The target is a glyoxylase I family protein from Mycobacteriaceae.

Target sequence: MSEFRAGAVRYLVTDLERSVDFYTGIGFLLVQQRGPVAILTNAALTLWLSGPGSSGSRPLPDGRSQRPGGSNRLVLEVSEIESRIAELERRGVPFRNTLEVGPGGKQVQVEDPDGNPIELFEPASGGGFHAASAGGQAPRSSRAVDTAISE

Starting minibinder sequence: SSEEAERIVEAGKELAEQPRNRRLGEKFEKLGRQMRDASTPASAYFGLVVAEALLERLKGEMSEEDVERFRRLFEAARKKLEAKISRDVESMA

Every structure and every verdict on binding here comes from a computed interface, not from measurement.

The first design makes two edits to the starting binder, S39→F and V49→W, and is predicted to impair binding severely. V49, in helix 3, rests against target L29. Tryptophan keeps that contact and reaches target S141 and V145, while binder K27 gains hydrogen bonds to the backbone near the target's C-terminus. Loop position 39 loses its faint contact with target A6 and A44. The added contacts do not explain the decline, and neither edit can be blamed alone. The starting binder remains the parent sequence, the best so far, on which the next design is built.

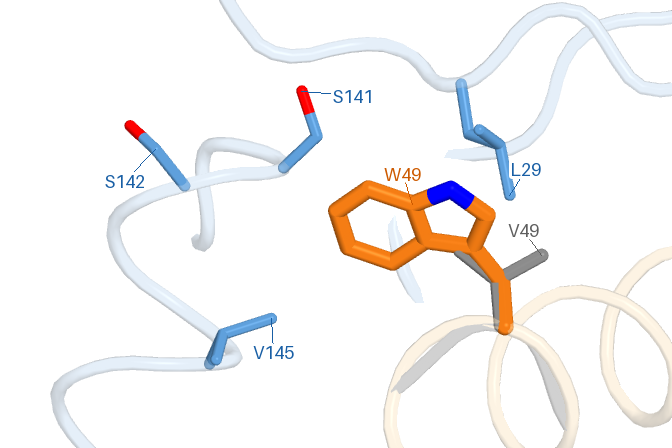
V49→W near target L29, S141 and V145, with the old binder overlaid on the new pose (old side chain gray, new one orange, target residues blue). Only one of the repeated predictions is pictured each time, with dashes for its possible hydrogen bonds; the text follows the consensus of the predictions, so the two can differ.

V89→Y, in helix 4, is computed to be highly unfavorable. The valine sits among target Q32, R34 and I39, whereas the tyrosine variant cannot be placed reliably on the target. A long aromatic side chain with a polar tip may not fit the space that valine occupies.

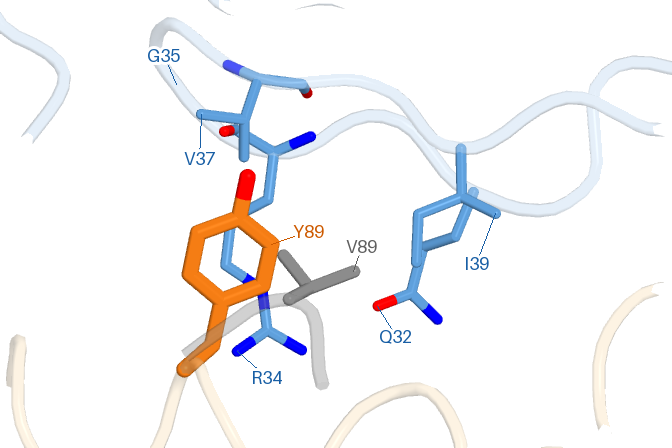
V89→Y overlaid on the parent's pose, among target Q32, R34, V37 and I39.

Pairing F46→E with S86→L gives a design that underperforms badly in silico. F46, in helix 3, lies against target L29, T41 and A43, while S86, in helix 4, only grazes target Q32. No dependable arrangement emerges for the variant. Putting a charge on a largely nonpolar patch is the likelier cause, though the leucine may contribute.

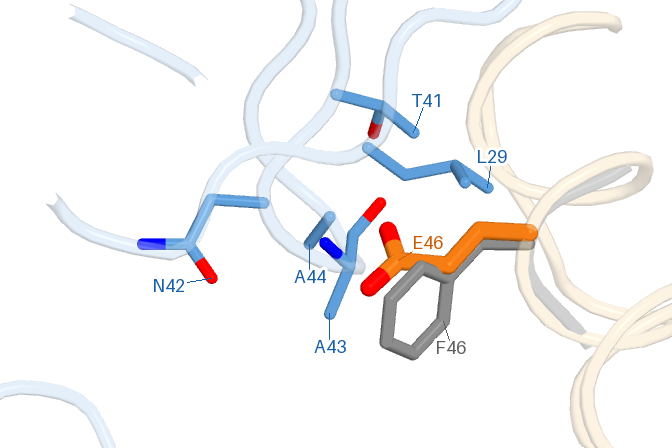
F46→E superimposed on the parent's pose, beside target L29, T41 and A43.

Next come S39→R and Y45→F, which together are predicted to impair binding. The loop arginine makes a firmer contact with target A6 than serine does, and in helix 3 phenylalanine meets target L29 and V31 just as tyrosine does. These contacts leave the result unexplained: the cost could lie in the added charge, the missing hydroxyl or both.

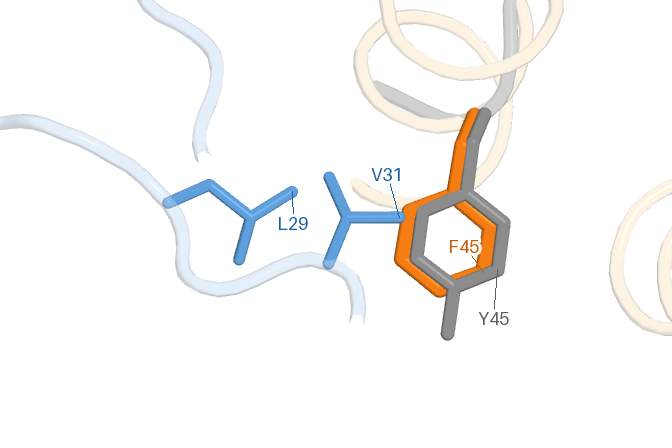
Y45→F next to target L29 and V31.

With S86→Y and A93→K, the computed outcome is strongly unfavorable. In the parent sequence, S86 brushes target Q32, and the terminal A93 shares a backbone hydrogen bond with target S55. The variant's placement is too uncertain to read contacts from. Lysine could in principle make the same backbone bond, so its side chain, perhaps repelled by nearby target R34, is one suspect, and the bulk at binder position 86 is another.

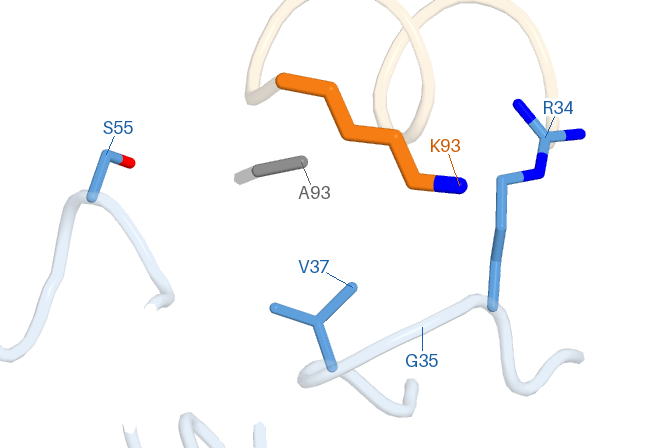
A93→K overlaid on the parent's pose, near target R34, V37 and S55.

A design with two helix 3 edits, A42→G and F46→Y, underperforms by a wide margin in silico. A42 normally touches target T46, and F46 covers target L29, T41 and A43, but the edited binder finds no well-defined position. Glycine removes a methyl group and tends to loosen helices, while tyrosine brings a hydroxyl that may lack a partner. Either could account for the loss.

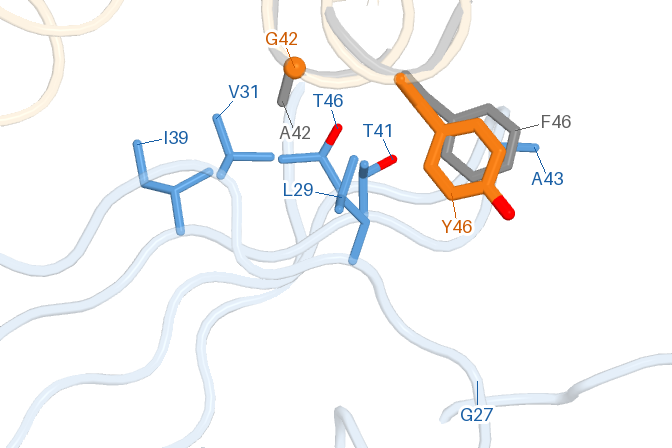
F46→Y and A42→G set on the parent's pose, with target L29, T41, A43 and T46.

The combination of Q34→F and V89→I is predicted to improve binding. Q34, in helix 2, has no lasting contact with the target, whereas phenylalanine reaches target A43. Isoleucine keeps valine's contacts with target Q32, R34 and I39 and adds Q33 and V37. Elsewhere, binder V50 meets target V145, and binder S43 loses its hydrogen bond to the backbone of target A44. One extra carbon at position 89 may fill a space that tyrosine overfills, though the gain belongs to the pair. Both edits are carried into the new parent sequence.

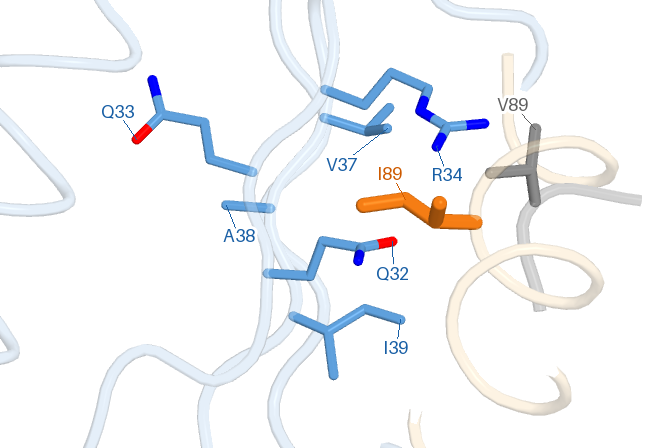
V89→I among target Q32, Q33, R34, V37 and I39.

E56→D, in helix 3, leaves predicted binding essentially unchanged. Neither acid engages the target consistently, which may be why shortening the side chain matters little. Binder T40 settles against target T46, while binder S86 loses a hydrogen bond to target Q32 and binder E90 loses its packing against target R34. The edit is not kept.

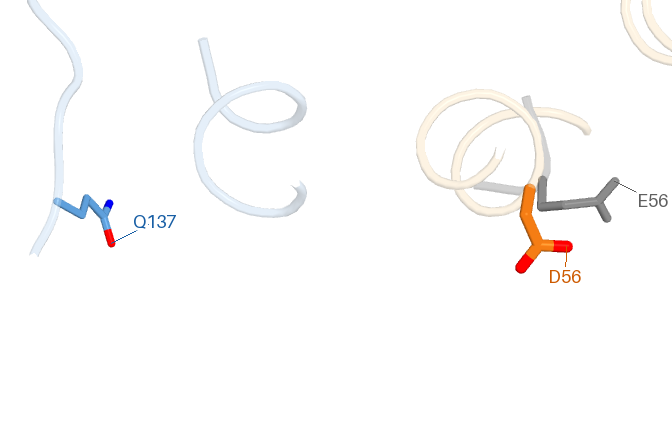
E56→D shown with target Q137.

Making L54→F and M92→K together is computed to be very unfavorable. L54, in helix 3, has no regular partner on the target. M92, in helix 4, nestles against target V37, I39 and W48 while its backbone hydrogen-bonds to target S55. The variant yields no trustworthy pose. Burying lysine's charge in that hydrophobic cluster is the more plausible problem, although this design does not isolate it.

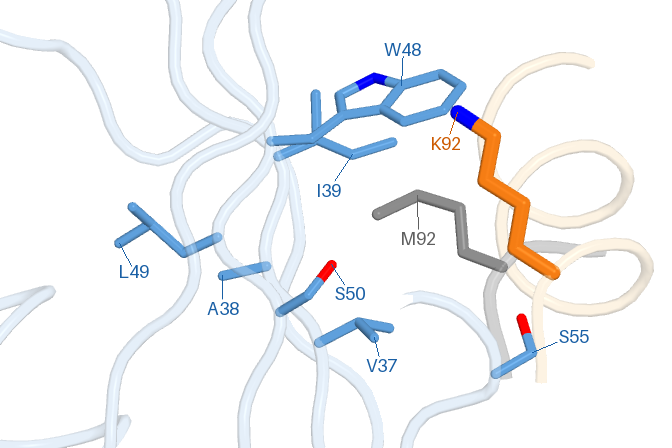
M92→K superimposed on the parent's pose, facing target V37, I39, W48 and S55.

The design carrying R57→G and I85→T is predicted to impair binding sharply. R57, in helix 3, only skims target G135 to Q137 and I149, while I85, in helix 4, leans on target V31 and Q32. Where the variant sits is uncertain. Threonine offers less nonpolar surface and glycine may destabilize helix 3, so the damage could lie in the interface, the fold or both.

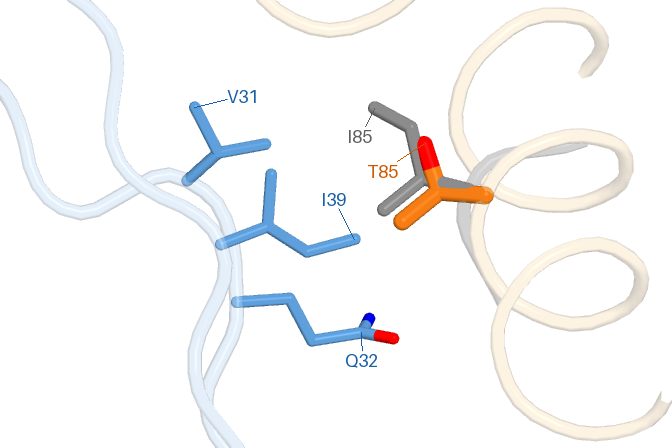
I85→T overlaid on the parent's pose, beside target V31, Q32 and I39.

A93→L, made alone at the binder's C-terminus, far outperforms the parent sequence in silico. Backbone hydrogen bonding to target S55 persists, and the leucine side chain now lies against target P36 and V37. Binder S91 adds a backbone hydrogen bond to target S55, and binder T40 and S43 gain packing against target T46 and A44, respectively. Binder S86 gives up its bond to target Q32, and binder E90 its packing against target R34, though their salt bridge remains. Leucine probably covers a nonpolar patch that alanine is too short to reach. This design becomes the parent sequence.

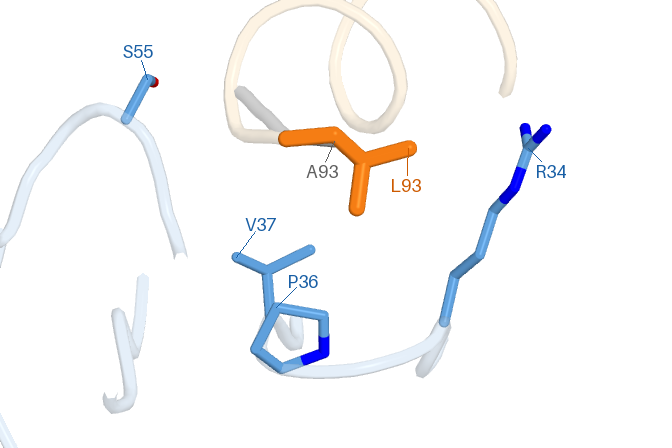
A93→L with target R34, P36, V37 and S55.

For A42→F, the computed effect is strongly unfavorable. In the current parent sequence this helix 3 alanine touches target V31; phenylalanine instead reaches target I39, T46 and W48. Some contacts appear elsewhere, but binder T40 loses both its hydrogen bond and its packing with target T46, and binder S43 trades packing against target A44 for a hydrogen bond to its backbone. The ring may act as a wedge that displaces the neighboring binder loop.

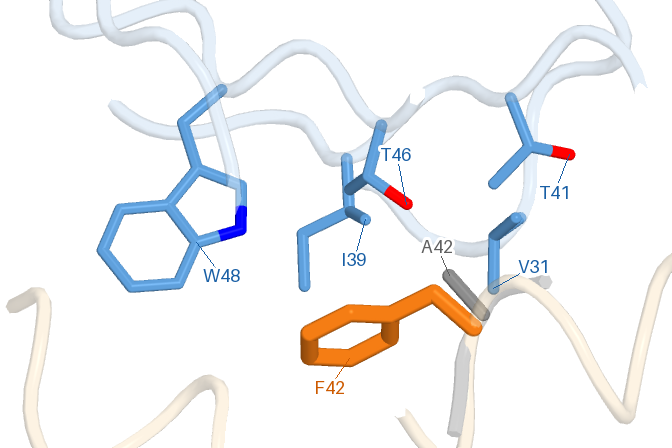
A42→F near target V31, I39, T46 and W48.

S43→E, one residue along helix 3, is predicted to impair binding. Serine hydrogen-bonds to the backbone of target A43 and touches A44, and glutamate retains only the A44 contact. Binder F34, S39 and T40 also lose packing, although binder A42 gains some with target T46. A small hydroxyl seems to suit this close approach to the target's backbone better than a long, charged side chain.

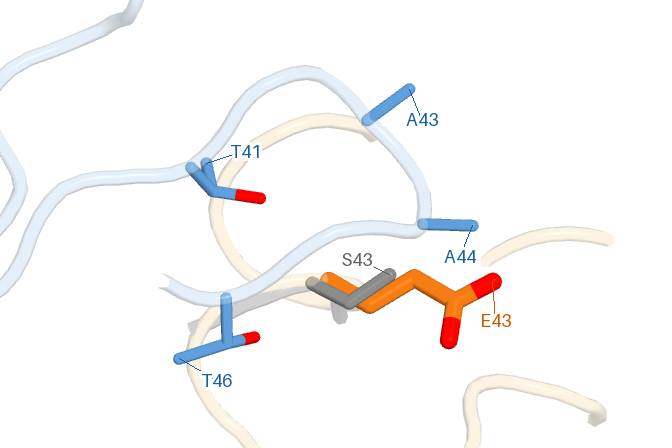
S43→E beside target T41, A43, A44 and T46.

In helix 2, K30→A is computed to be roughly neutral. The lysine holds no stable contact, while alanine touches target A144. Meanwhile binder S43 and V50 lose their packing against target A44 and A148, respectively, so gains and losses may cancel. The parent sequence stays as it is.

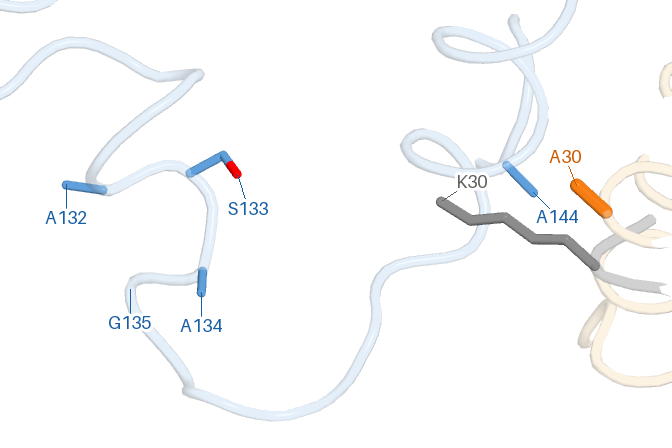
K30→A shown with target A132 to G135 and A144.

The L54→W design performs about level with the parent sequence in silico. Unlike leucine, tryptophan reaches from helix 3 to target I149, and binder R57 also settles against that residue, but binder V50 loses target V145. Contact appears to shift along this target helix without a net benefit, and the edit is not carried forward.

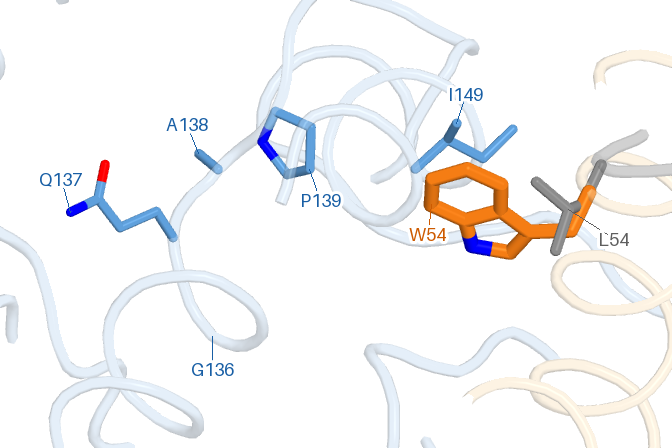
L54→W near target G136 to P139 and I149.

The best design overall is the one produced by A93→L, which also carries Q34→F and V89→I. It is predicted to bind far better than the starting binder, and its interface is modelled with confidence.

Final sequence: SSEEAERIVEAGKELAEQPRNRRLGEKFEKLGRFMRDASTPASAYFGLVVAEALLERLKGEMSEEDVERFRRLFEAARKKLEAKISRDIESML

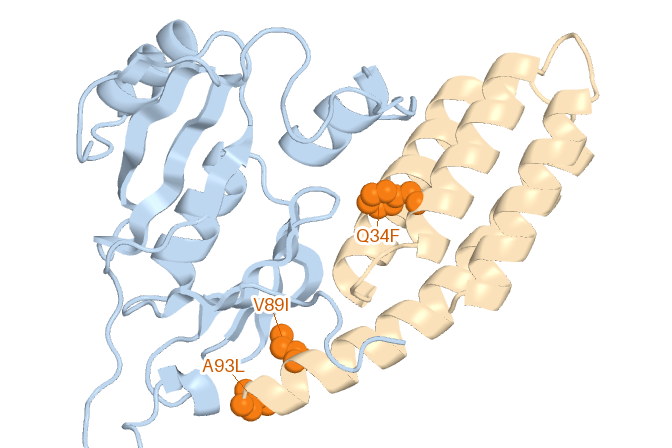
The whole final complex, with the target pale blue, the binder pale orange and the side chains of binder F34, I89 and L93 as orange spheres.

The predictions favor a binder that lays well-fitted nonpolar side chains across the target's strands. Along helix 4 and the terminus, that means I85 against target V31 and Q32, a branched aliphatic residue at 89, methionine at 92 against target V37, I39 and W48, and leucine at 93 over target P36 and V37. The leucine is the only gain traced to a single edit. Backbone hydrogen bonds to target S55 and a salt bridge from binder E90 to target R34 complete this end.

Around helix 3, the predictions favor keeping binder Y45, F46 and V49 around target L29, a small alanine at 42, and the short hydrogen-bonding T40 and S43 beside target T46 and A43. Binder F34 may help by covering target A43. Single edits at binder positions 30, 54 and 56 make little difference, and extra contacts with the target's C-terminal region bring no evident benefit.

The clearest things to avoid are large aromatic rings at binder positions 42 and 89 and glutamate at 43. Paired edits also cast suspicion on charges at 46, 92 and 93, a polar residue at 85, bulk at 39 and 86, and glycine within helices. Added size is predicted to help where it covers nearby nonpolar surface without dislodging the interactions that anchor the binder.